The target is flavodoxin from Chromohalobacter.

Target sequence: MFTVHIFPTSVFGSTLEVADYVDSLLSGSDCNPKLHESFTSDDIGLACSDVLIFMVATTGNGDFPKQFRAIYADILSRNLDLSSSRVGVIAFGDSSYKQFCGAGKKLHDAIQDQKCECLCPLLKIDASSYVEPEDVIAAWLASEFRVLVND

Starting binder sequence: DDDEDTETVEFTYGGKRYRLKAILTDDGNLKLTLKSKPENEPDDDFKKVFEASFDLKEYSYKEIIEEIKKKLKKKFDDEEVIKEIMKKFKYLLW

Backbone model:
């Protein structure tokens, strides 16, 4: 059984509601989810031997929410080393803008640059899509993400 | 620093330019404004369509989205305009 740590970040906290849904889906499966409502690089470091899901909104300026900037800096400097971790990233954005899911893409690229071999494909959630985020996330959890929690 | 609790989104649809703004106050109130202007007019022509305030201790994100939709239905007859504005409010609040 895999412990799956869920790390949501947004400007206004709205990704926490989507994270509750992810937690509920994983609780109904062969995973042990742990939702982090507030976290630092140290909290991620303590969890890094388990499975990690980052849920990251993109601000109107195409950047990270403030709360995640220090964590991103620690990944870039390798003070937070995720190269041996099992990682999924869920990015939130709007495809009508040039910086579609820019924050989540920057994060995914930084973890890939650390040579994380167990990094699944980035999931991009699009506010311009008619498909509900919950449906897209459920499909991704059952497919691209599932390889991280296979026995 | 002052921009950390404030987000603005603009877009153009159906001959109009829209400006959506969200401000989260220190006491946990989410203040939302929607302004519009004709696409070809200067920014000084932005006029308020509505504004609202939601206490995040009392309202979930889904509830806020439903309240915004209700307000849009009072201001707009065109369902496609409502749908486009709702997509941008969802983006704004993520």
């Amino acid at each position: 059984m895999f412990t799956v740590h869920i790390f949501p970040t947004s400007v206004f906290g709205s990704t926490l509601e989507v994270a509750d849904y992810v937690d509920s889906l994983l609780s109904g499966s062969d995973c042990n989810p742990k939702l982090h409502e507030s976290f630092t690089s140290d909290d991620i470091g303590l969890a890094c031997s388990d499975v990690l899901i980052f849920m990251v909104a993109t601000t109107g300026n195409g950047d990270f929410p403030k709360q995640f900037r220090a964590i991103y800096a620690d990944i870039l400097s390798r003070n937070l080393d995720l190269s041996s971790s099992r990682v999924g990233v869920i990015a939130f954005g709007d495809s009508s803008y040039k910086q579609f899911c820019g924050a989540g893409k920057k994060l995914h690229d930084a973890i890939q640059d650390q040579k994380c071999e167990c990094l699944c494909p980035l999931l991009k959630i699009d506010a311009s899509s008619y498909v509900e985020p919950e449906d897209v996330i459920a499909a991704w959890l059952a497919s691209e993400f599932r390889v991280l929690v296979n026995d | 620093d002052d921009d950390e609790d404030t987000e603005t989104v603009e877009f153009t649809y159906g001959g109009k330019r829209y400006r959506l703004k969200a401000i989260l106050t220190d006491d946990g109130n989410l203040k939302l404004t929607l302004k519009s202007k004709p696409e070809n007019e200067p920014d000084d022509d932005f006029k308020k369509v509505f504004e609202a305030s939601f206490d995040l201790k009392e309202y979930s994100y889904k509830e806020i989205i439903e309240e915004i939709k209700k307000k849009l239905k009072k201001k707009f007859d065109d369902e496609e305009v409502i749908k486009e504005i709702m997509k941008k409010f969802k983006y704004l609040l993520w």

All structures and binding changes described here are computed predictions, not measurements.

Round 1 applies L56→V + L92→R + L93→F to the starting binder, the first incumbent. L56 and L92 graze target F12, and the backbone of L93 hydrogen-bonds to target S14. Put simply, the set makes predicted binding much weaker. No reliable pose emerges, so new contacts are unknown. A charge and an extra ring may fit poorly near target F12, but the three effects cannot be separated.

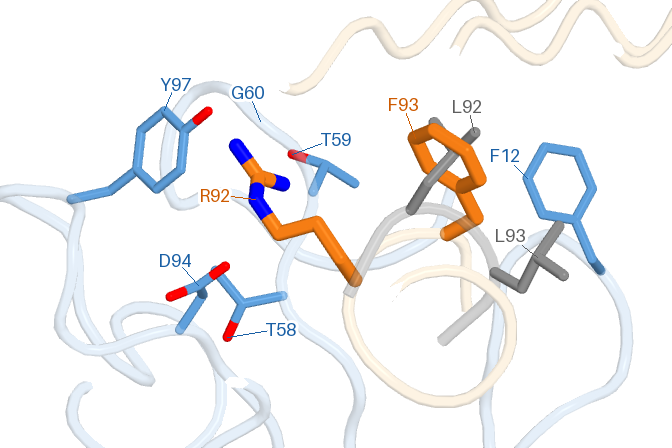
L92→R and L93→F near target F12, T59 and Y97, with old side chains gray, new ones orange and target residues blue. The close-ups each come from a single predicted structure, whose polar contacts are dashed; the text follows the consensus of the predictions, so the two can differ.

Round 2 tests A22→Y + L30→I + Y61→H + L93→H. Binder A22 and L30 pack against target F12, Y61 lies against target S14 and E17, and L93 bonds to target S14. Judged against the incumbent, the substitutions confer greatly diminished predicted binding. The model cannot place this variant with confidence. One possibility is that tyrosine at position 22 takes space the target's F12 ring needs.

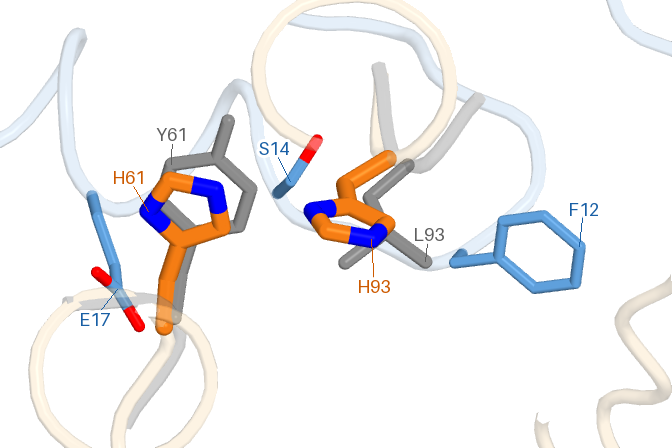
Y61→H and L93→H, overlaid on the incumbent's pose, with target F12, S14 and E17.

Round 3 makes E7→Q + V9→T + A22→P + L56→I. E7, on the binder's first strand, rests against target V11, F12 and T59 and hydrogen-bonds to the target G60 backbone. V9 brushes target Y97, while A22 and, more faintly, L56 touch target F12. Together the changes push predicted binding sharply downward, leaving no dependable pose. Proline lacks a backbone amide hydrogen and may disrupt the binder's second strand.

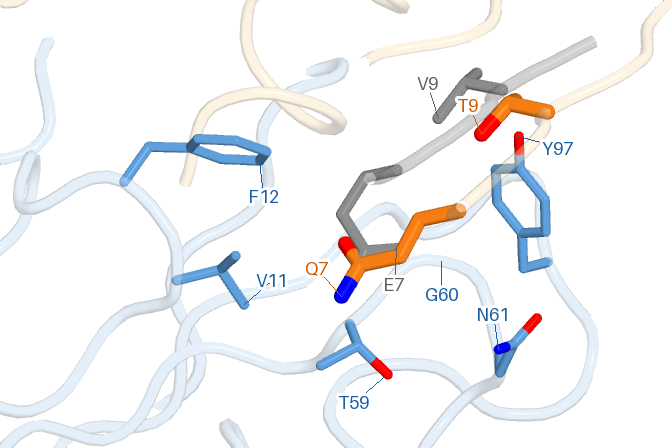
E7→Q and V9→T with target V11, F12, T59, G60 and Y97.

Round 4 introduces E7→P + Y61→S + K88→S + K90→A. Binder E7 meets the target loops at F12 and T59, and Y61 covers target S14 and E17. K88 forms a salt bridge with target D94, hydrogen-bonds to target S96 and packs against target Y97; K90 has no lasting contact. This binder is predicted to stick far less tightly, and its placement is uncertain. Plausibly, the serines are too short to replace the ring and the lysine, and proline strains the strand.

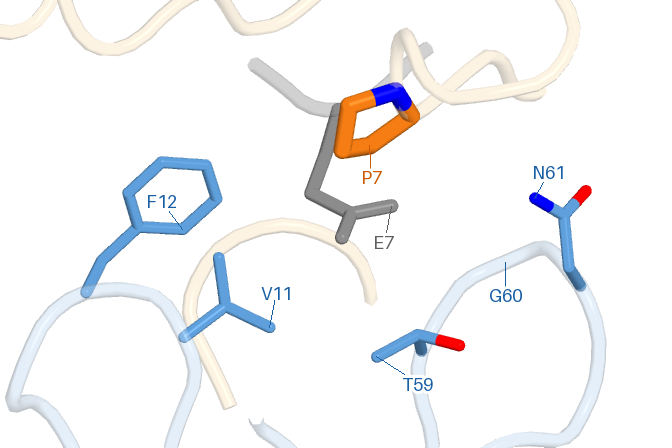
E7→P with target V11, F12, T59 and G60.

Round 5 combines K88→L + L93→Y + W94→Q. Binder K88 pairs with target D94, and L93 bonds to target S14. The terminal W94 nestles among target F92, G93, I125, D126, A127 and P133. Relative to the incumbent, the combination confers much poorer computed binding. No trustworthy complex results. Leucine cannot form a salt bridge and glutamine lacks tryptophan's broad nonpolar face, so either loss could contribute.

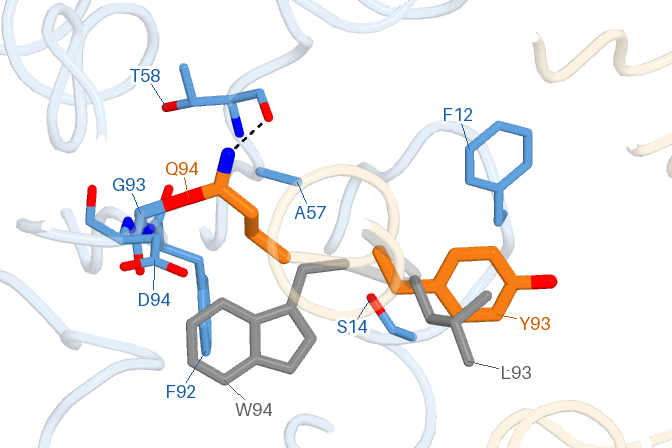
W94→Q and L93→Y with target F12, S14, F92 and G93.

Round 6 brings E10→K + L24→M + K88→I. The binder's E10 backbone hydrogen-bonds to target Y97, L24 packs against target F12, and K88 engages target D94, S96 and Y97. The set drives modelled binding steeply down, and the pose is unresolved. Losing the charge pair with target D94 is again a candidate cause, though the charge reversal at binder position 10 may also matter.

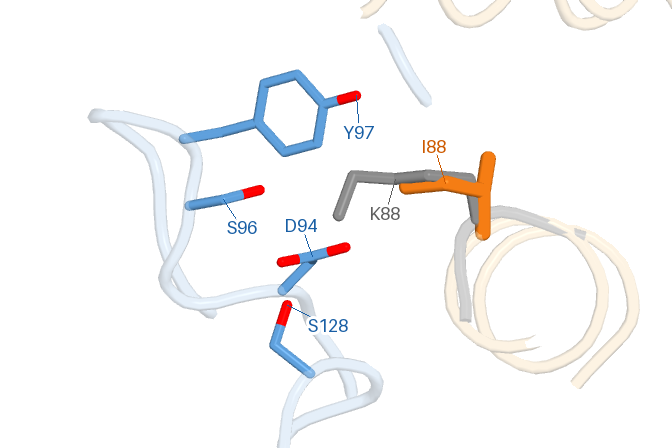
K88→I, overlaid on the incumbent's pose, with target D94, S96 and Y97.

Round 7 tests I23→V + E79→P + K90→R + Y91→F. Of these binder residues, only Y91 steadily touches the target, packing against G93, D94 and Y97 and hydrogen-bonding to the T59 backbone. The variant is predicted to stick about as tightly as before, and the incumbent stays. F91 keeps the packing without the hydrogen bond, which suggests that the ring matters more than the hydroxyl. Binder V23 grazes target F12, P79 and R90 make no steady contact, and unchanged K83 now reaches target Y130.

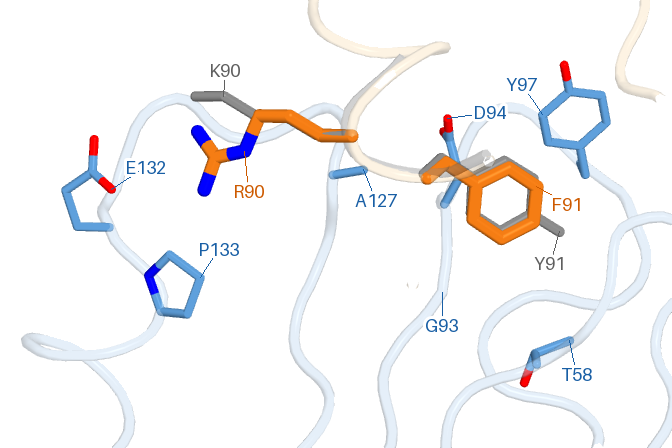
Y91→F and K90→R with target T58, G93, D94, Y97 and A127.

Round 8 makes E10→L + K62→R + L93→V. Binder E10, K62 and L93 hydrogen-bond through their backbones to target Y97, E17 and S14, respectively, and K62 also forms a salt bridge with target E134. Compared with the incumbent, these confer far weaker predicted binding, with no credible pose. The former contacts do not explain this, since arginine keeps the charge and backbone bonds could in principle survive.

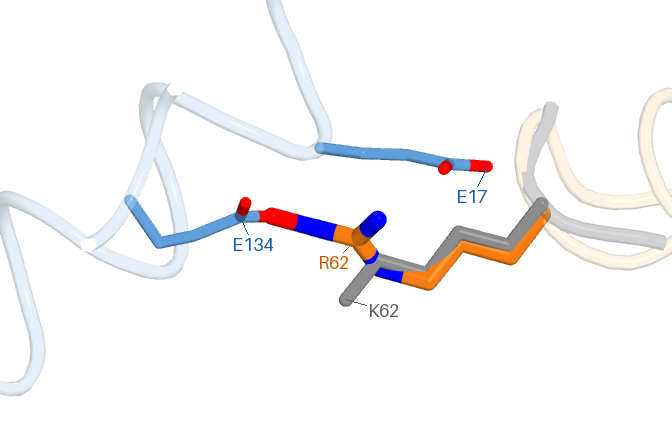
K62→R with target E17 and E134.

Round 9 applies Y61→R + K87→W + W94→H. Binder Y61 lies against target S14 and E17, K87 touches target S128 and bonds to its backbone, and W94 sits between target F92 and I125. Predicted binding moves strongly downward, and no convincing arrangement is found. Histidine may be too small and polar for the tryptophan's site, although either other substitution could be responsible.

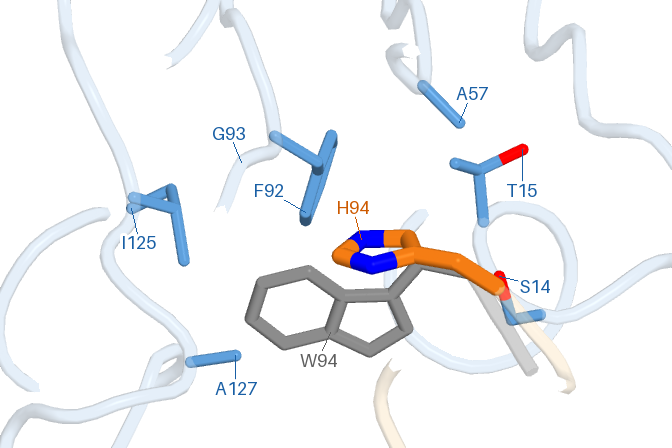
W94→H with target S14, F92, G93, I125 and A127.

Round 10 introduces Y61→H + K87→N + K90→T. Binder Y61 contacts target S14 and E17, K87 contacts target S128, and K90 has no steady partner. In the model, the binder holds on much as before, so the incumbent is retained. H61 keeps the old contacts, adds packing against target G13, and gains hydrogen bonds to target E17 and the F12 backbone. N87 packs against target A127 and S128, T90 touches target A127, and binder D5 gains a salt bridge to target K66. Histidine evidently fits position 61, pointing to the other substitutions as the problem in round 2.

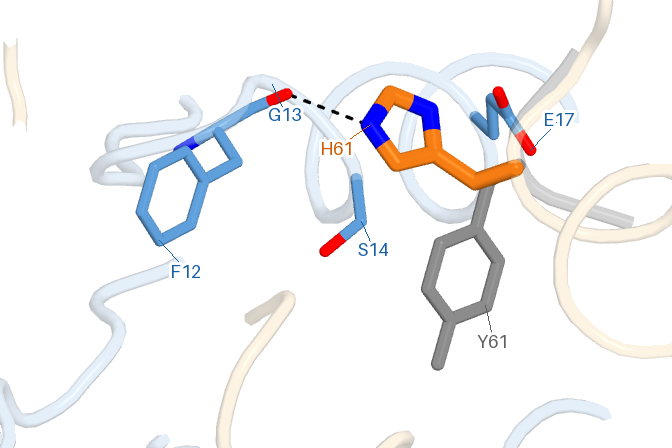
Y61→H with target F12, G13, S14 and E17.

Round 11 combines E7→H + K88→Y + W94→V. Binder E7 adjoins target F12 and G60, K88 pairs with target D94, and W94 packs around target F92 and I125. Set against the incumbent, the trio confers severely reduced predicted binding and no well-defined pose. Valine is nonpolar but probably too small to stand in for tryptophan, though the lost salt bridge confounds that reading.

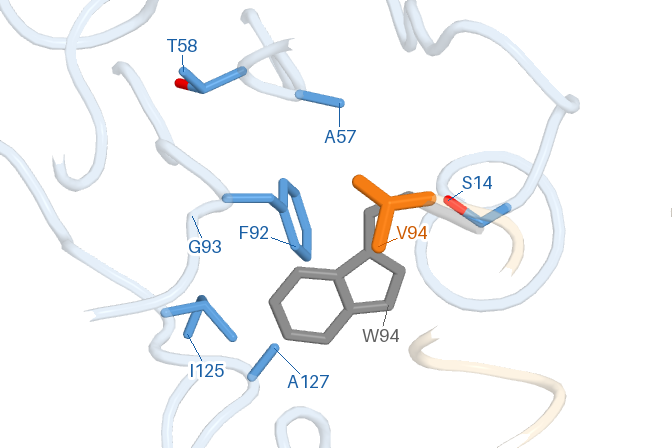
W94→V with target A57, F92, G93, I125 and A127.

Round 12 tests V9→W + E10→F + K87→S + L93→S. Binder V9 and E10 meet target Y97, K87 meets target S128, and L93 bonds to target S14. The substitutions send computed binding far downward, and the binder's position cannot be established. Two bulky aromatics may crowd the first strand. This is also another large decline involving L93, hinting that its side chain matters.

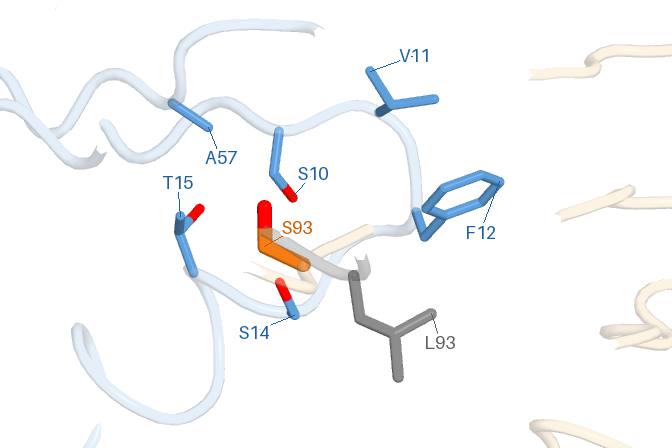
L93→S, overlaid on the incumbent's pose, with target V11, F12, S14 and T15.

Round 13 makes V9→L + Y61→F + I82→V. Binder V9 lightly touches target Y97, Y61 rests on target S14 and E17, and I82 has no steady target contact. Put simply, this binder is predicted to stick more tightly, and it becomes the incumbent with all three substitutions. F61 keeps the earlier contacts and extends to target F12 and G13, while unchanged binder L93 now packs against target F12. L9 skims target G60 and Y97, and V82 makes no lasting contact. Fuller nonpolar enclosure of target F12 is a plausible reason, although no substitution is isolated.

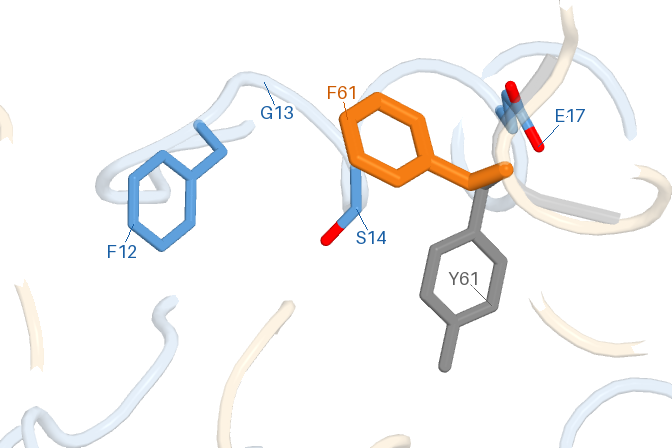
Y61→F with target F12, G13, S14 and E17.

Round 14 applies L9→M + K62→L + K87→E + W94→Q. In the new incumbent, L9 skims target G60 and Y97, K62 engages target E17 and E134, K87 touches target S128 and Y130, and W94 still packs by target F92 and I125. Judged against that design, the set confers greatly diminished predicted binding, without a reliable pose. Removing two lysines and adding a glutamate may be unfavorable against this acidic target, and the tryptophan ring is again lost.

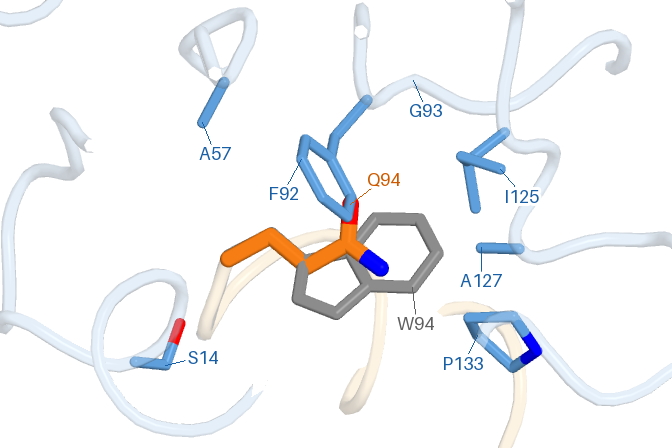
W94→Q, overlaid on the incumbent's pose, with target F92, I125, A127 and P133.

Round 15 introduces K83→H + E84→A + K87→S + Y91→F along the binder's second helix. K83 and E84 have no steady target contacts, K87 packs against target S128 and Y130 and hydrogen-bonds to the latter, and Y91 contacts target T59, G93, D94 and Y97. The changes push predicted binding upward, and all four pass into the new incumbent.

H83 packs against target Y130 and bonds to the target S128 backbone, S87 bonds to the target A127 backbone, and A84 has no steady contact. F91 gives up the bond to target T59 but adds packing against target T58 and G60. Binder K88 now also packs against target D94, and W94 gains a backbone bond with target V11, while the binder's E7 and L93 lose their bonds to target G60 and S14. Shorter side chains may let the helix settle against the target's 127–130 loop. Y91→F brought no gain in the company it had in round 7, so credit stays with the set.

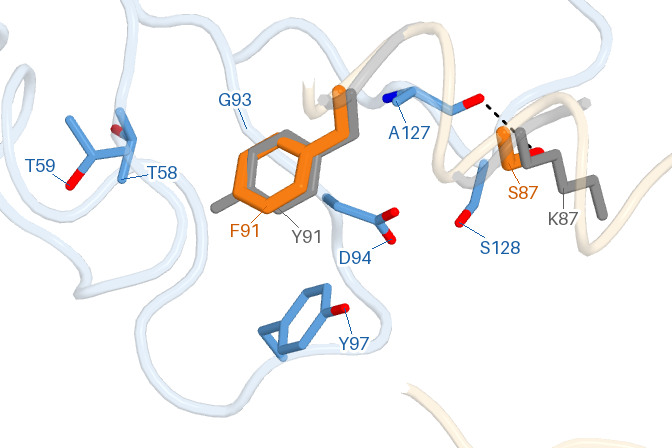
Y91→F and K87→S with target T58, G93, D94, Y97, A127 and S128.

Round 16 tests R17→T + E66→K + M86→I, at binder positions with no steady target contact. Predicted binding is about as tight as before, and the incumbent stands. The new residues likewise make no lasting contact, which probably explains the result. Binder K62 gains a salt bridge to target E132 without evident benefit.

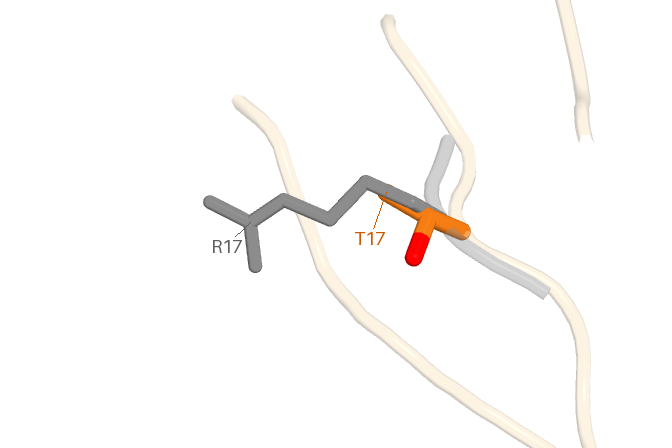
R17→T, with no target residue near enough to be drawn.

The best design is that of round 15, carrying V9→L + Y61→F + I82→V + K83→H + E84→A + K87→S + Y91→F. It has a confidently modelled interface and is predicted to bind better than the starting binder.

Final binder sequence: DDDEDTETLEFTYGGKRYRLKAILTDDGNLKLTLKSKPENEPDDDFKKVFEASFDLKEYSFKEIIEEIKKKLKKKFDDEEVVHAIMSKFKFLLW

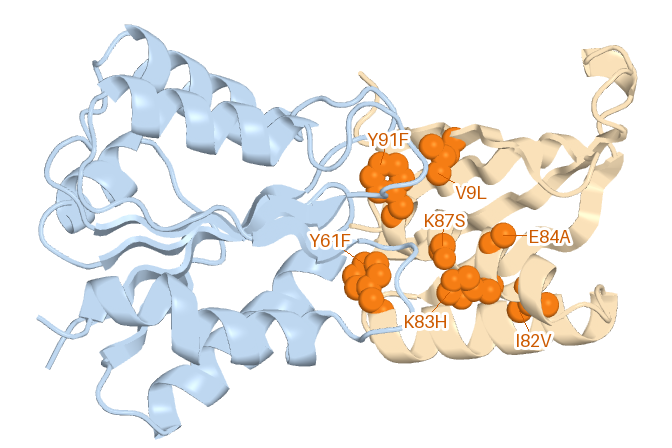
The final complex, with the target pale blue, the binder pale orange and side chains that differ from the start as orange spheres.

The predictions favor a largely nonpolar cradle for target F12, formed by binder A22, L24, L30, F61 and L93, with E7 alongside. They favor a ring at binder position 61, where phenylalanine belongs to an improved set and histidine is tolerated, and an aromatic at 91 against target G93, D94 and Y97, with no need for a hydroxyl. The preferred design keeps W94 against target F92 and I125, the lysines K88 and K62 opposite target D94 and E134, and the E10 backbone bond to target Y97. Along the target's 127–130 loop, it uses compact hydrogen-bonding side chains, H83 and S87.

The predictions argue against replacing binder E7, E10, A22, K62, K88, L93 or W94, and against proline in the contacting strands. Every variant with such a change fares much worse, but each carries several substitutions, so these cautions are inferences from recurring patterns.